Target, bacterial 2-C-methyl-D-erythritol 2,4-cyclodiphosphate synthase: MIKVAIGQDSHRFEPEGSGKKLVLGGITIDGCPGLEGNSDADVVLHALTNAVSGITCVNILGEVADRMCREGITDSRAYLREALRHMKKEARILHVSISIEALRPKLSPHIERMRTSLAGLLGIEPGSIGITATTGEGLTEFGKGNGIFCTVILTADVPAE

Starting design, a minibinder of 63 residues: MSFDVSTYIFYEDDGVYEGVYRRARAASEREVADLRADNEAEARSLAERGYEIQSVELWAREV

Predicted structure:
Amino acid sequence: MIKVAIGQDSHRFEPEGSGKKLVLGGITIDGCPGLEGNSDADVVLHALTNAVSGITCVNILGEVADRMCREGITDSRAYLREALRHMKKEARILHVSISIEALRPKLSPHIERMRTSLAGLLGIEPGSIGITATTGEGLTEFGKGNGIFCTVILTADVPAE
Amino acid sequence: MSFDVSTYIFYEDDGVYEGVYRRARAASEREVADLRADNEAEARSLAERGYEIQSVELWAREV
Repeated sequence: MIKVAIGQDSHRFEPEGSGKKLVLGGITIDGCPGLEGNSDADVVLHALTNAVSGITCVNILGEVADRMCREGITDSRAYLREALRHMKKEARILHVSISIEALRPKLSPHIERMRTSLAGLLGIEPGSIGITATTGEGLTEFGKGNGIFCTVILTADVPAE
Repeated sequence: MSFDVSTYIFYEDDGVYEGVYRRARAASEREVADLRADNEAEARSLAERGYEIQSVELWAREV
């Protein structure tokens, strides 16, 4: 049975000079401030985690991830892993479509590394992960450079109950 | 009291993400500590083999 889910998340940038690393899709990107949040604030992984929760109907971001974070777990890949463990054993992620709205950083040089990182985390081929980016013509706070917004659409084949 | 325990090691091999994820039940906080030590030892073994360790985590939930 084919299920489709959407997830999204957004974070504002840390102030200039904060020293926090920017992490997107599990990779560190130099030359741009990190995102605000108690975790690594990987907005791509957060949106992906929400999309997985849209398939499983078990929310991880929120109370669960906040507890993990208070206990010292700040790597957002752990939050994604917790969402994935609620997938049925026979379920398969078929395709992931990711849309990022941001003025900075320039994302095109990093898309291949992000696809490879996400593929490893999901156990699927990089060819099943599409990533696009836009500045939205500067019409939003994200397009004005104040933060990053990410939307994920995920398609899965889930066994019938 | 008992715990549902998840352990994670996230590491990189030449730009490619890799992860070790394990789950176990622990019957005591002592067993949770043992699982933490095992996870840390596995991460050290990966580092000795030349992998770049990015994070080593354990999450225990009382059940």

The site is a patch of helices and loops on the target. Its helices carry charged residues such as Arg67, Arg77, Arg81, Glu82 and Arg85 alongside nonpolar ones such as Met68 and Ala78, and its loops include Ile27, Ile73 and Asp75.

All structures and effects described here come from a structural model and have not been verified by measurement. Each round makes a replacement in the binder and compares it with the reference, the best design so far. The first reference is the starting design, which the model cannot place on the target with confidence.

## Round 1: position 57

Does predicted binding hold up under Glu57→Lys?

Result: No, it weakens. The replacement reverses a charge on the binder's third strand. Neither version has a reliable pose, so no contact explains the decline, and the starting design remains the reference.

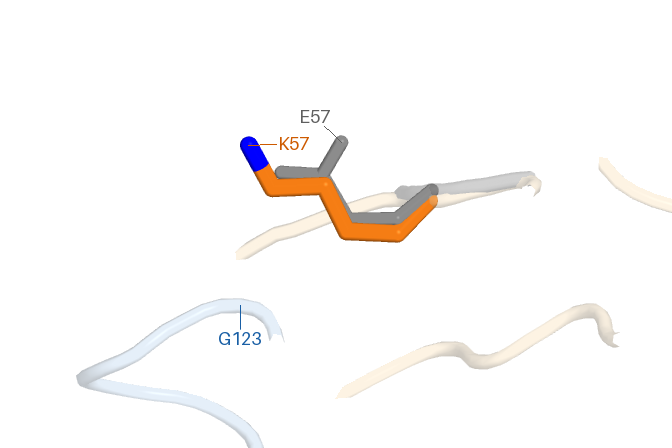
Glu57→Lys near target Gly123, with the old binder overlaid on the new pose, the old side chain in gray, the new one in orange and target residues in blue. In every panel, a dashed line is a polar contact in that particular model; only those that persist from model to model count as bonds in the text.

## Round 2: position 61

Is Arg61→Tyr harmful or helpful?

Result: Harmful, the model suggests. An aromatic ring takes the place of a positive charge near the end of the third strand. The binder's position is uncertain before and after, leaving the cause open.

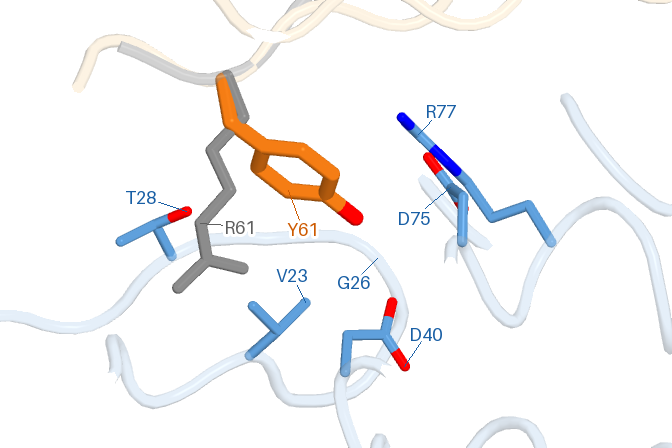
Arg61→Tyr with target Val23, Gly26, Thr28, Asp40, Asp75 and Arg77, the old binder overlaid on the new pose.

## Round 3: position 57

Does Glu57→Asp make this binder stickier to the target?

Result: No, it is predicted to be less sticky. Asp keeps the negative charge on a side chain one carbon shorter, and there is still no dependable pose to interpret.

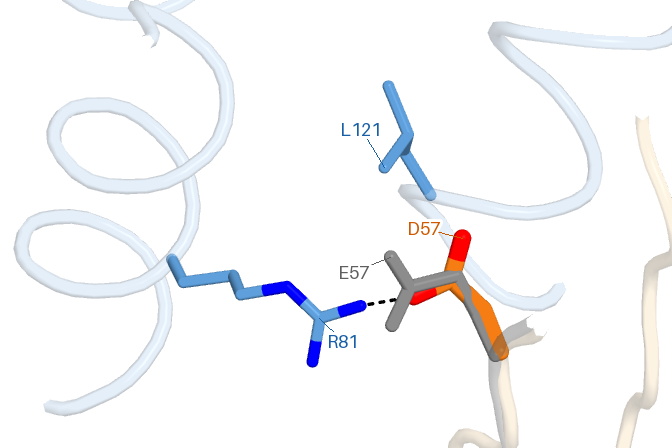
Glu57→Asp with target Arg81 and Leu121, the old binder overlaid on the new pose.

## Round 4: position 55

Does modelled binding survive Ser55→Thr intact?

Result: No, it slips. Thr retains the hydroxyl and adds a branch that generally suits strands like this one, but the binder finds no settled place on the target.

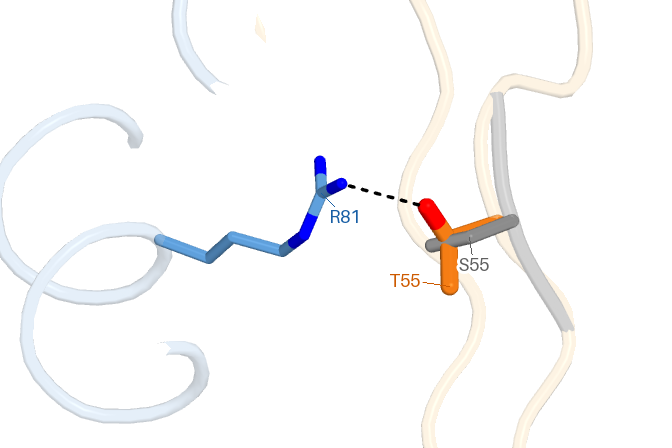
Ser55→Thr near target Arg81, the old binder overlaid on the new pose.

## Round 5: position 59

Is Trp59→Asn harmful or helpful?

Result: Apparently harmful in the model. A large double ring on the third strand becomes a small polar amide. Neither has contacts that can be trusted.

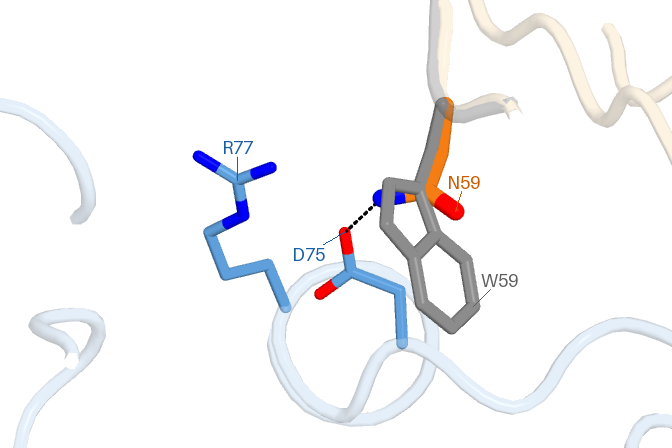
Trp59→Asn with target Asp75 and Arg77, the old binder overlaid on the new pose.

## Round 6: position 8

Does Tyr8→Arg make the binder stickier?

Result: No, less sticky, by prediction. The first strand trades an aromatic ring for a flexible positive side chain. With the docking unresolved, the loss cannot be traced to any target residue.

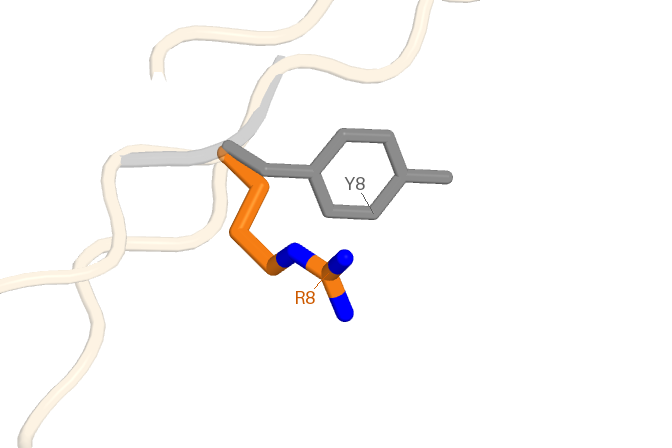
Tyr8→Arg, the old binder overlaid on the new pose, with no target residue near enough to draw.

## Round 7: position 54

Does predicted binding withstand Gln54→His?

Result: No, it weakens. Both side chains can form hydrogen bonds, though His is more rigid. Neither gives this third-strand position an identifiable partner.

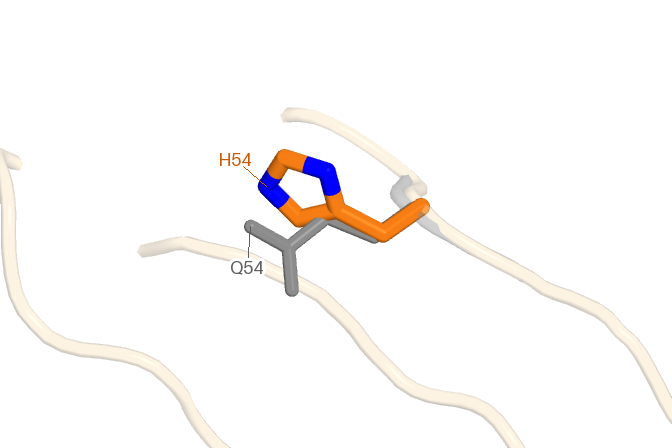
Gln54→His, the old binder overlaid on the new pose, with no target residue in range.

## Round 8: position 60

Does Ala60→Leu harm or help?

Result: It appears to harm computed binding. Leu adds hydrophobic bulk to the third strand, yet the binder's placement stays doubtful.

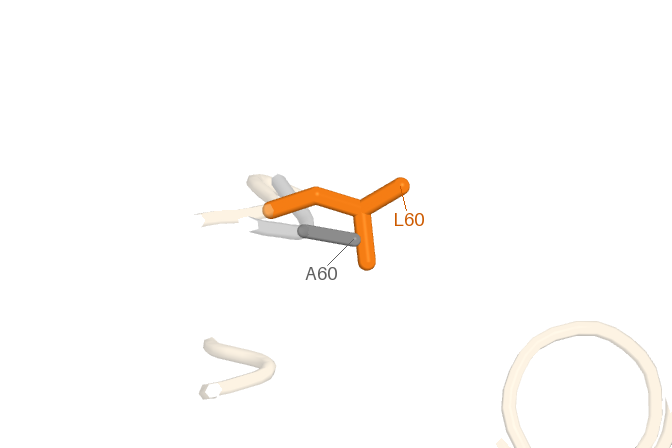
Ala60→Leu, the old binder overlaid on the new pose, with no target residue close enough to show.

## Round 9: position 58

Is the binder stickier with Leu58→Asp?

Result: No, it is expected to be less sticky. Asp is generally a poor strand former and might unsettle the third strand, but there is no credible pose against which to check that guess.

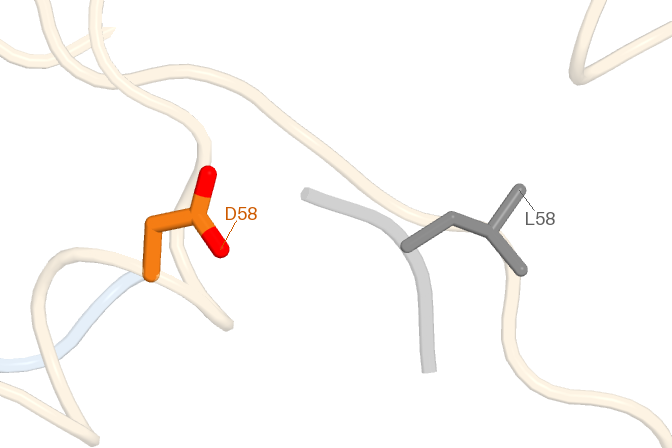
Leu58→Asp, the old binder overlaid on the new pose, with no target residue nearby to draw.

## Round 10: position 36

Does modelled binding come through Arg36→Glu intact?

Result: No, it declines. This charge reversal lies on the binder's helix. Neither version docks convincingly, so the reason is unknown.

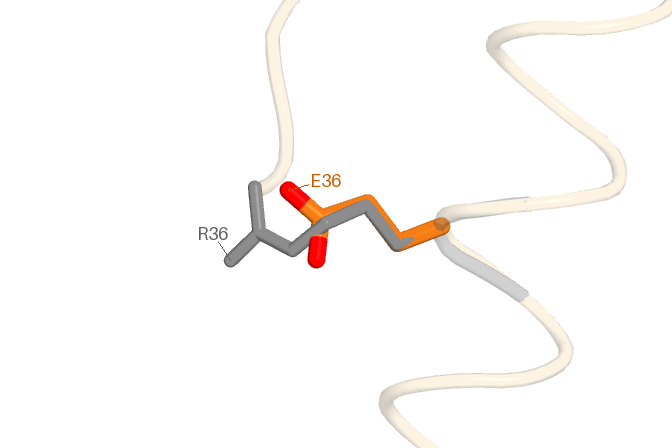
Arg36→Glu, the old binder overlaid on the new pose, with no target residue within drawing range.

## Round 11: position 59

Is Trp59→Gln harmful or helpful?

Result: Harmful, according to the prediction. Gln reaches farther than the Asn of round 5, but this amide also leaves the binder without a clear position.

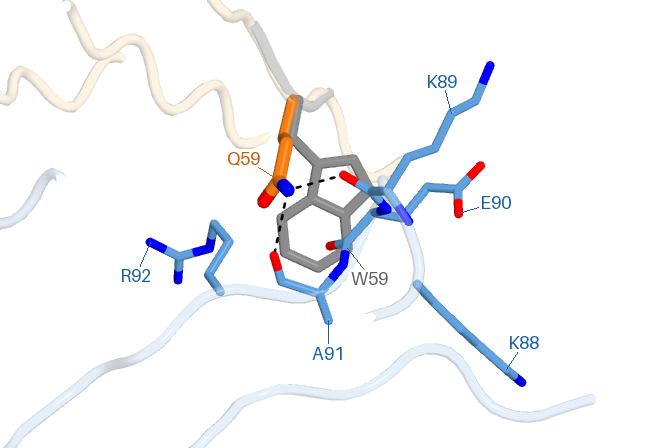
Trp59→Gln with target Lys88, Lys89, Glu90, Ala91 and Arg92, the old binder overlaid on the new pose.

## Round 12: position 10

Does Phe10→Tyr make the binder stickier?

Result: No, the model makes it less sticky. The replacement adds only a hydroxyl to a first-strand ring, and no reliable contacts account for the drop. The starting design is still the reference.

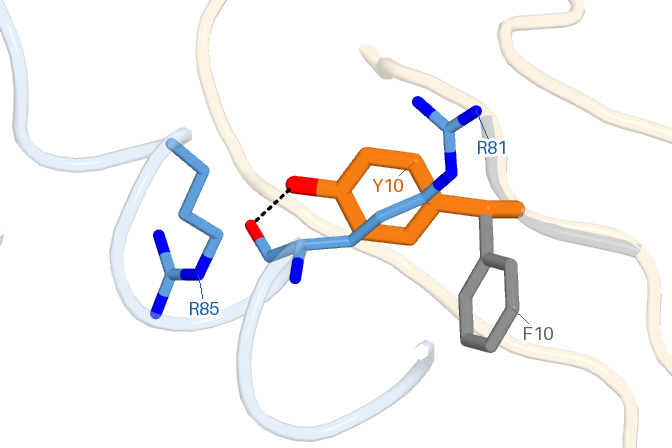
Phe10→Tyr with target Arg81 and Arg85, the old binder overlaid on the new pose.

## Round 13: position 59

Does predicted binding hold up under Trp59→Phe?

Result: Yes, and it improves greatly. The binder now takes a well-defined pose, with Phe59 resting against target Arg67, Met68, Ile73 and Glu82.

Met68 and Ile73 offer nonpolar surface, as do the carbon stems of the two charged residues. A single benzene ring plausibly fits here, where Trp may be too bulky and Asn and Gln too polar. This design becomes the reference.

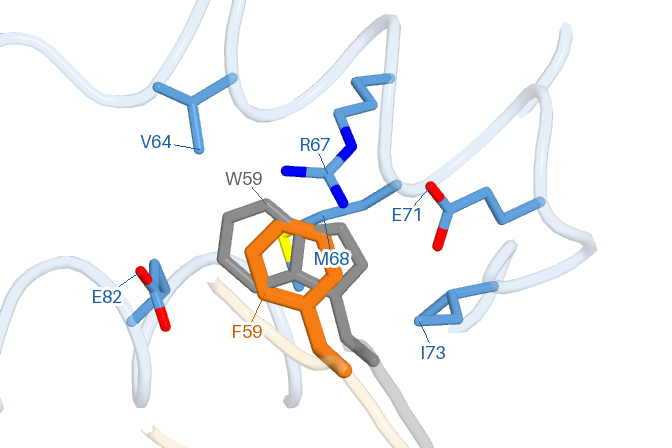
Trp59→Phe among target Val64, Arg67, Met68, Glu71, Ile73 and Glu82.

## Round 14: position 19

Is Gly19→Gln harmful or helpful?

Result: Helpful, the model suggests. Gly19, on the second strand, has no side chain and makes no lasting contact with the target. Gln19 reaches across to form a hydrogen bond with the backbone of target Gly120.

That added link probably explains the gain, and Gln may also steady the strand better than flexible Gly. It joins Phe59 in the reference.

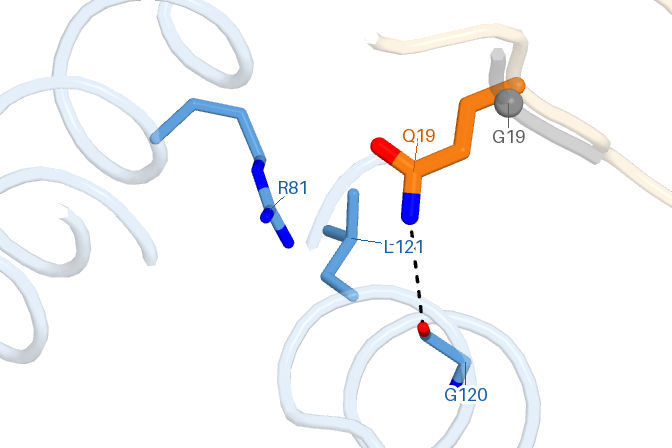
Gly19→Gln with target Arg81, Gly120 and Leu121.

## Round 15: position 19

Does Gln19→Arg make the binder stickier?

Result: No, it is predicted to be far less sticky. Where Gln19 bonds to the backbone of target Gly120, Arg19 leaves the whole pose in doubt.

Losing that bond alone seems an insufficient explanation, since the binder docks with Gly here. More likely, the long positive side chain is crowded or repelled by nearby target Arg81. Gln19 stays.

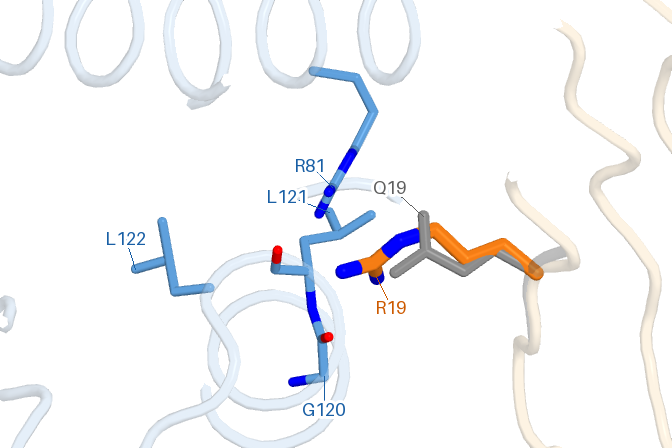
Gln19→Arg with target Arg81, Gly120, Leu121 and Leu122, the variant overlaid on the earlier design's pose.

## Round 16: position 10

Does modelled binding survive Phe10→Ser intact?

Result: No, it weakens sharply. In the reference, Phe10 lies against target Asp75, Arg77 and Ala78, and with Ser the binder no longer docks reliably. A small polar side chain presumably cannot cover the surface that the ring does. Phe10 is retained.

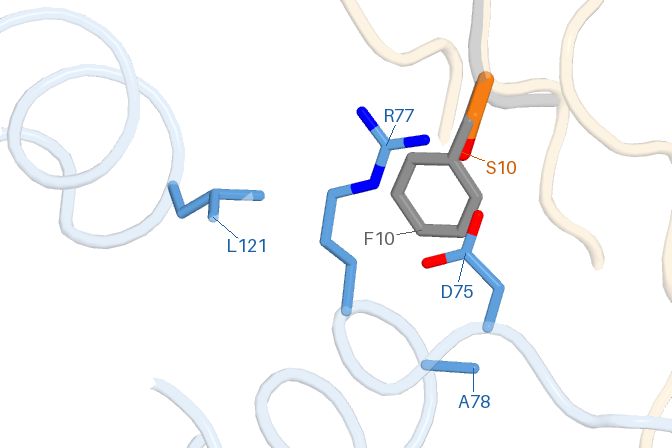
Phe10→Ser with target Asp75, Arg77, Ala78 and Leu121, the variant overlaid on the earlier design's pose.

## Round 17: position 61

Is Arg61→Tyr harmful or helpful in the current reference?

Result: Apparently helpful to predicted binding. Arg61 touches target Glu82 and Arg85, forming a salt bridge with the first but bringing its positive charge close to the second. Tyr61 keeps both contacts and hydrogen-bonds to Glu82 without that repulsion.

The neighbors adjust too. Binder Ser6 and Tyr8 gain hydrogen bonds to Glu82, and Tyr8 settles against it as Phe59 loses touch with it. This network and the relief of like charges seem to outweigh the lost salt bridge.

The same replacement fares worse in round 2, perhaps because that binder has no stable pose in which to use it. Tyr61 enters the reference.

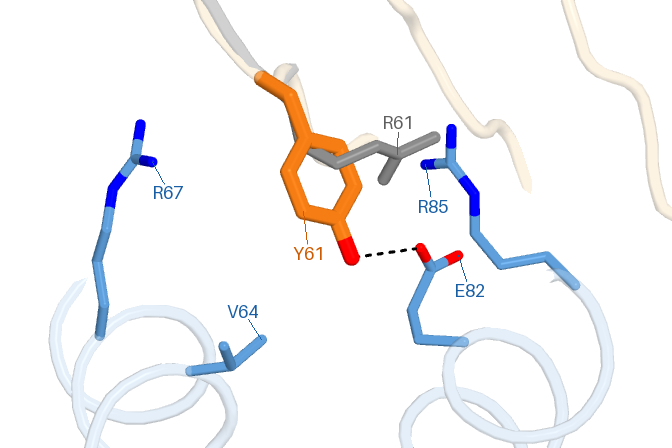
Arg61→Tyr with target Val64, Arg67, Glu82 and Arg85.

## Round 18: position 10

Is the binder stickier with Phe10→Leu?

Result: No, it is expected to be much less sticky. The contacts of Phe10 with target Asp75, Arg77 and Ala78 give way to an uncertain pose.

Leu is hydrophobic yet fares much like Ser, which suggests that the ring's size and flat shape matter. Even Tyr does worse in round 12, although that comparison lacks a reliable pose. Phe10 stays.

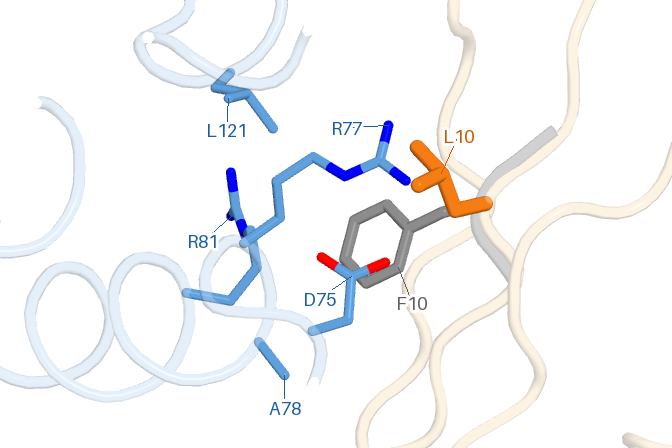
Phe10→Leu with target Asp75, Arg77, Ala78, Arg81 and Leu121, the variant overlaid on the earlier design's pose.

## Round 19: position 57

Does predicted binding survive Glu57→Asp in the current reference?

Result: Yes, and it improves. Glu57 and Asp57 both lean against target Ile73, so the contacts do not explain the gain. The outcome is the opposite of round 3, a further sign that a replacement's effect depends on the rest of the binder. Asp57 is carried forward.

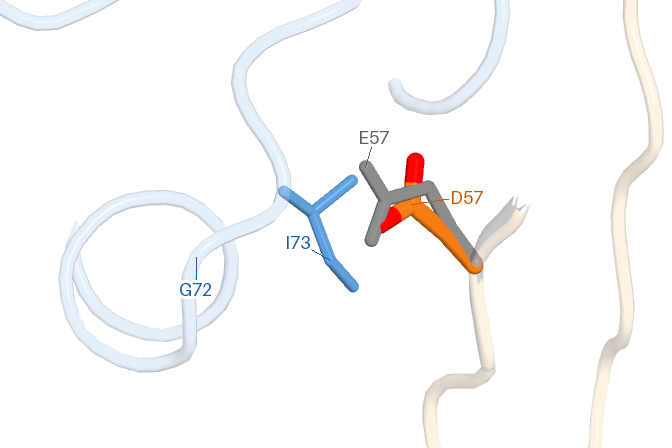
Glu57→Asp with target Gly72 and Ile73.

## The final design

The best design overall carries Gly19→Gln + Glu57→Asp + Trp59→Phe + Arg61→Tyr. It has a confidently modelled interface and is predicted to bind far better than the starting design.

Final sequence: MSFDVSTYIFYEDDGVYEQVYRRARAASEREVADLRADNEAEARSLAERGYEIQSVDLFAYEV

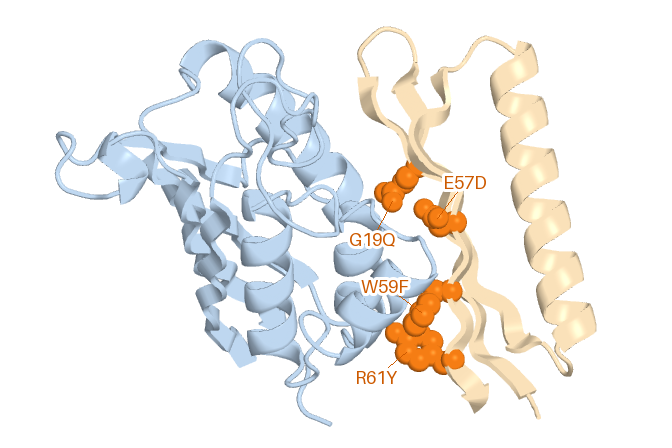
The final complex, with the target in pale blue, the binder in pale orange and side chains that differ from the start as orange spheres.

## What does this target want from a binder?

The predictions favor a face of three strands bearing well-fitted aromatic rings. Binder Phe59 covers target Arg67, Met68, Glu71 and Ile73, while Phe10 covers Asp75, Arg77 and Ala78. Phe is preferred to every alternative tried at both positions.

Around target Glu82, they favor neutral hydroxyl groups, supplied by binder Ser6, Tyr8 and Tyr61. The two rings also provide packing, Tyr8 against target Ala78 and Arg81, and Tyr61 against Arg85. Position 19 suits an uncharged amide that reaches the backbone of target Gly120, and position 57 does better with Asp than Glu once the binder docks.

Other modelled contacts have no replacement tested in a docked binder. Binder Asp4 forms a salt bridge with target Arg85, and Tyr17 hydrogen-bonds to target Arg113 and the Thr28 backbone. Binder Gln54, Ser55 and the Ala60 backbone bond to target Arg77, Asp75 and Arg67, respectively.

The predictions disfavor Trp or polar amides at binder position 59, Ser or Leu at position 10, and Arg at positions 19 and 61, where it would sit close to the target's own arginines.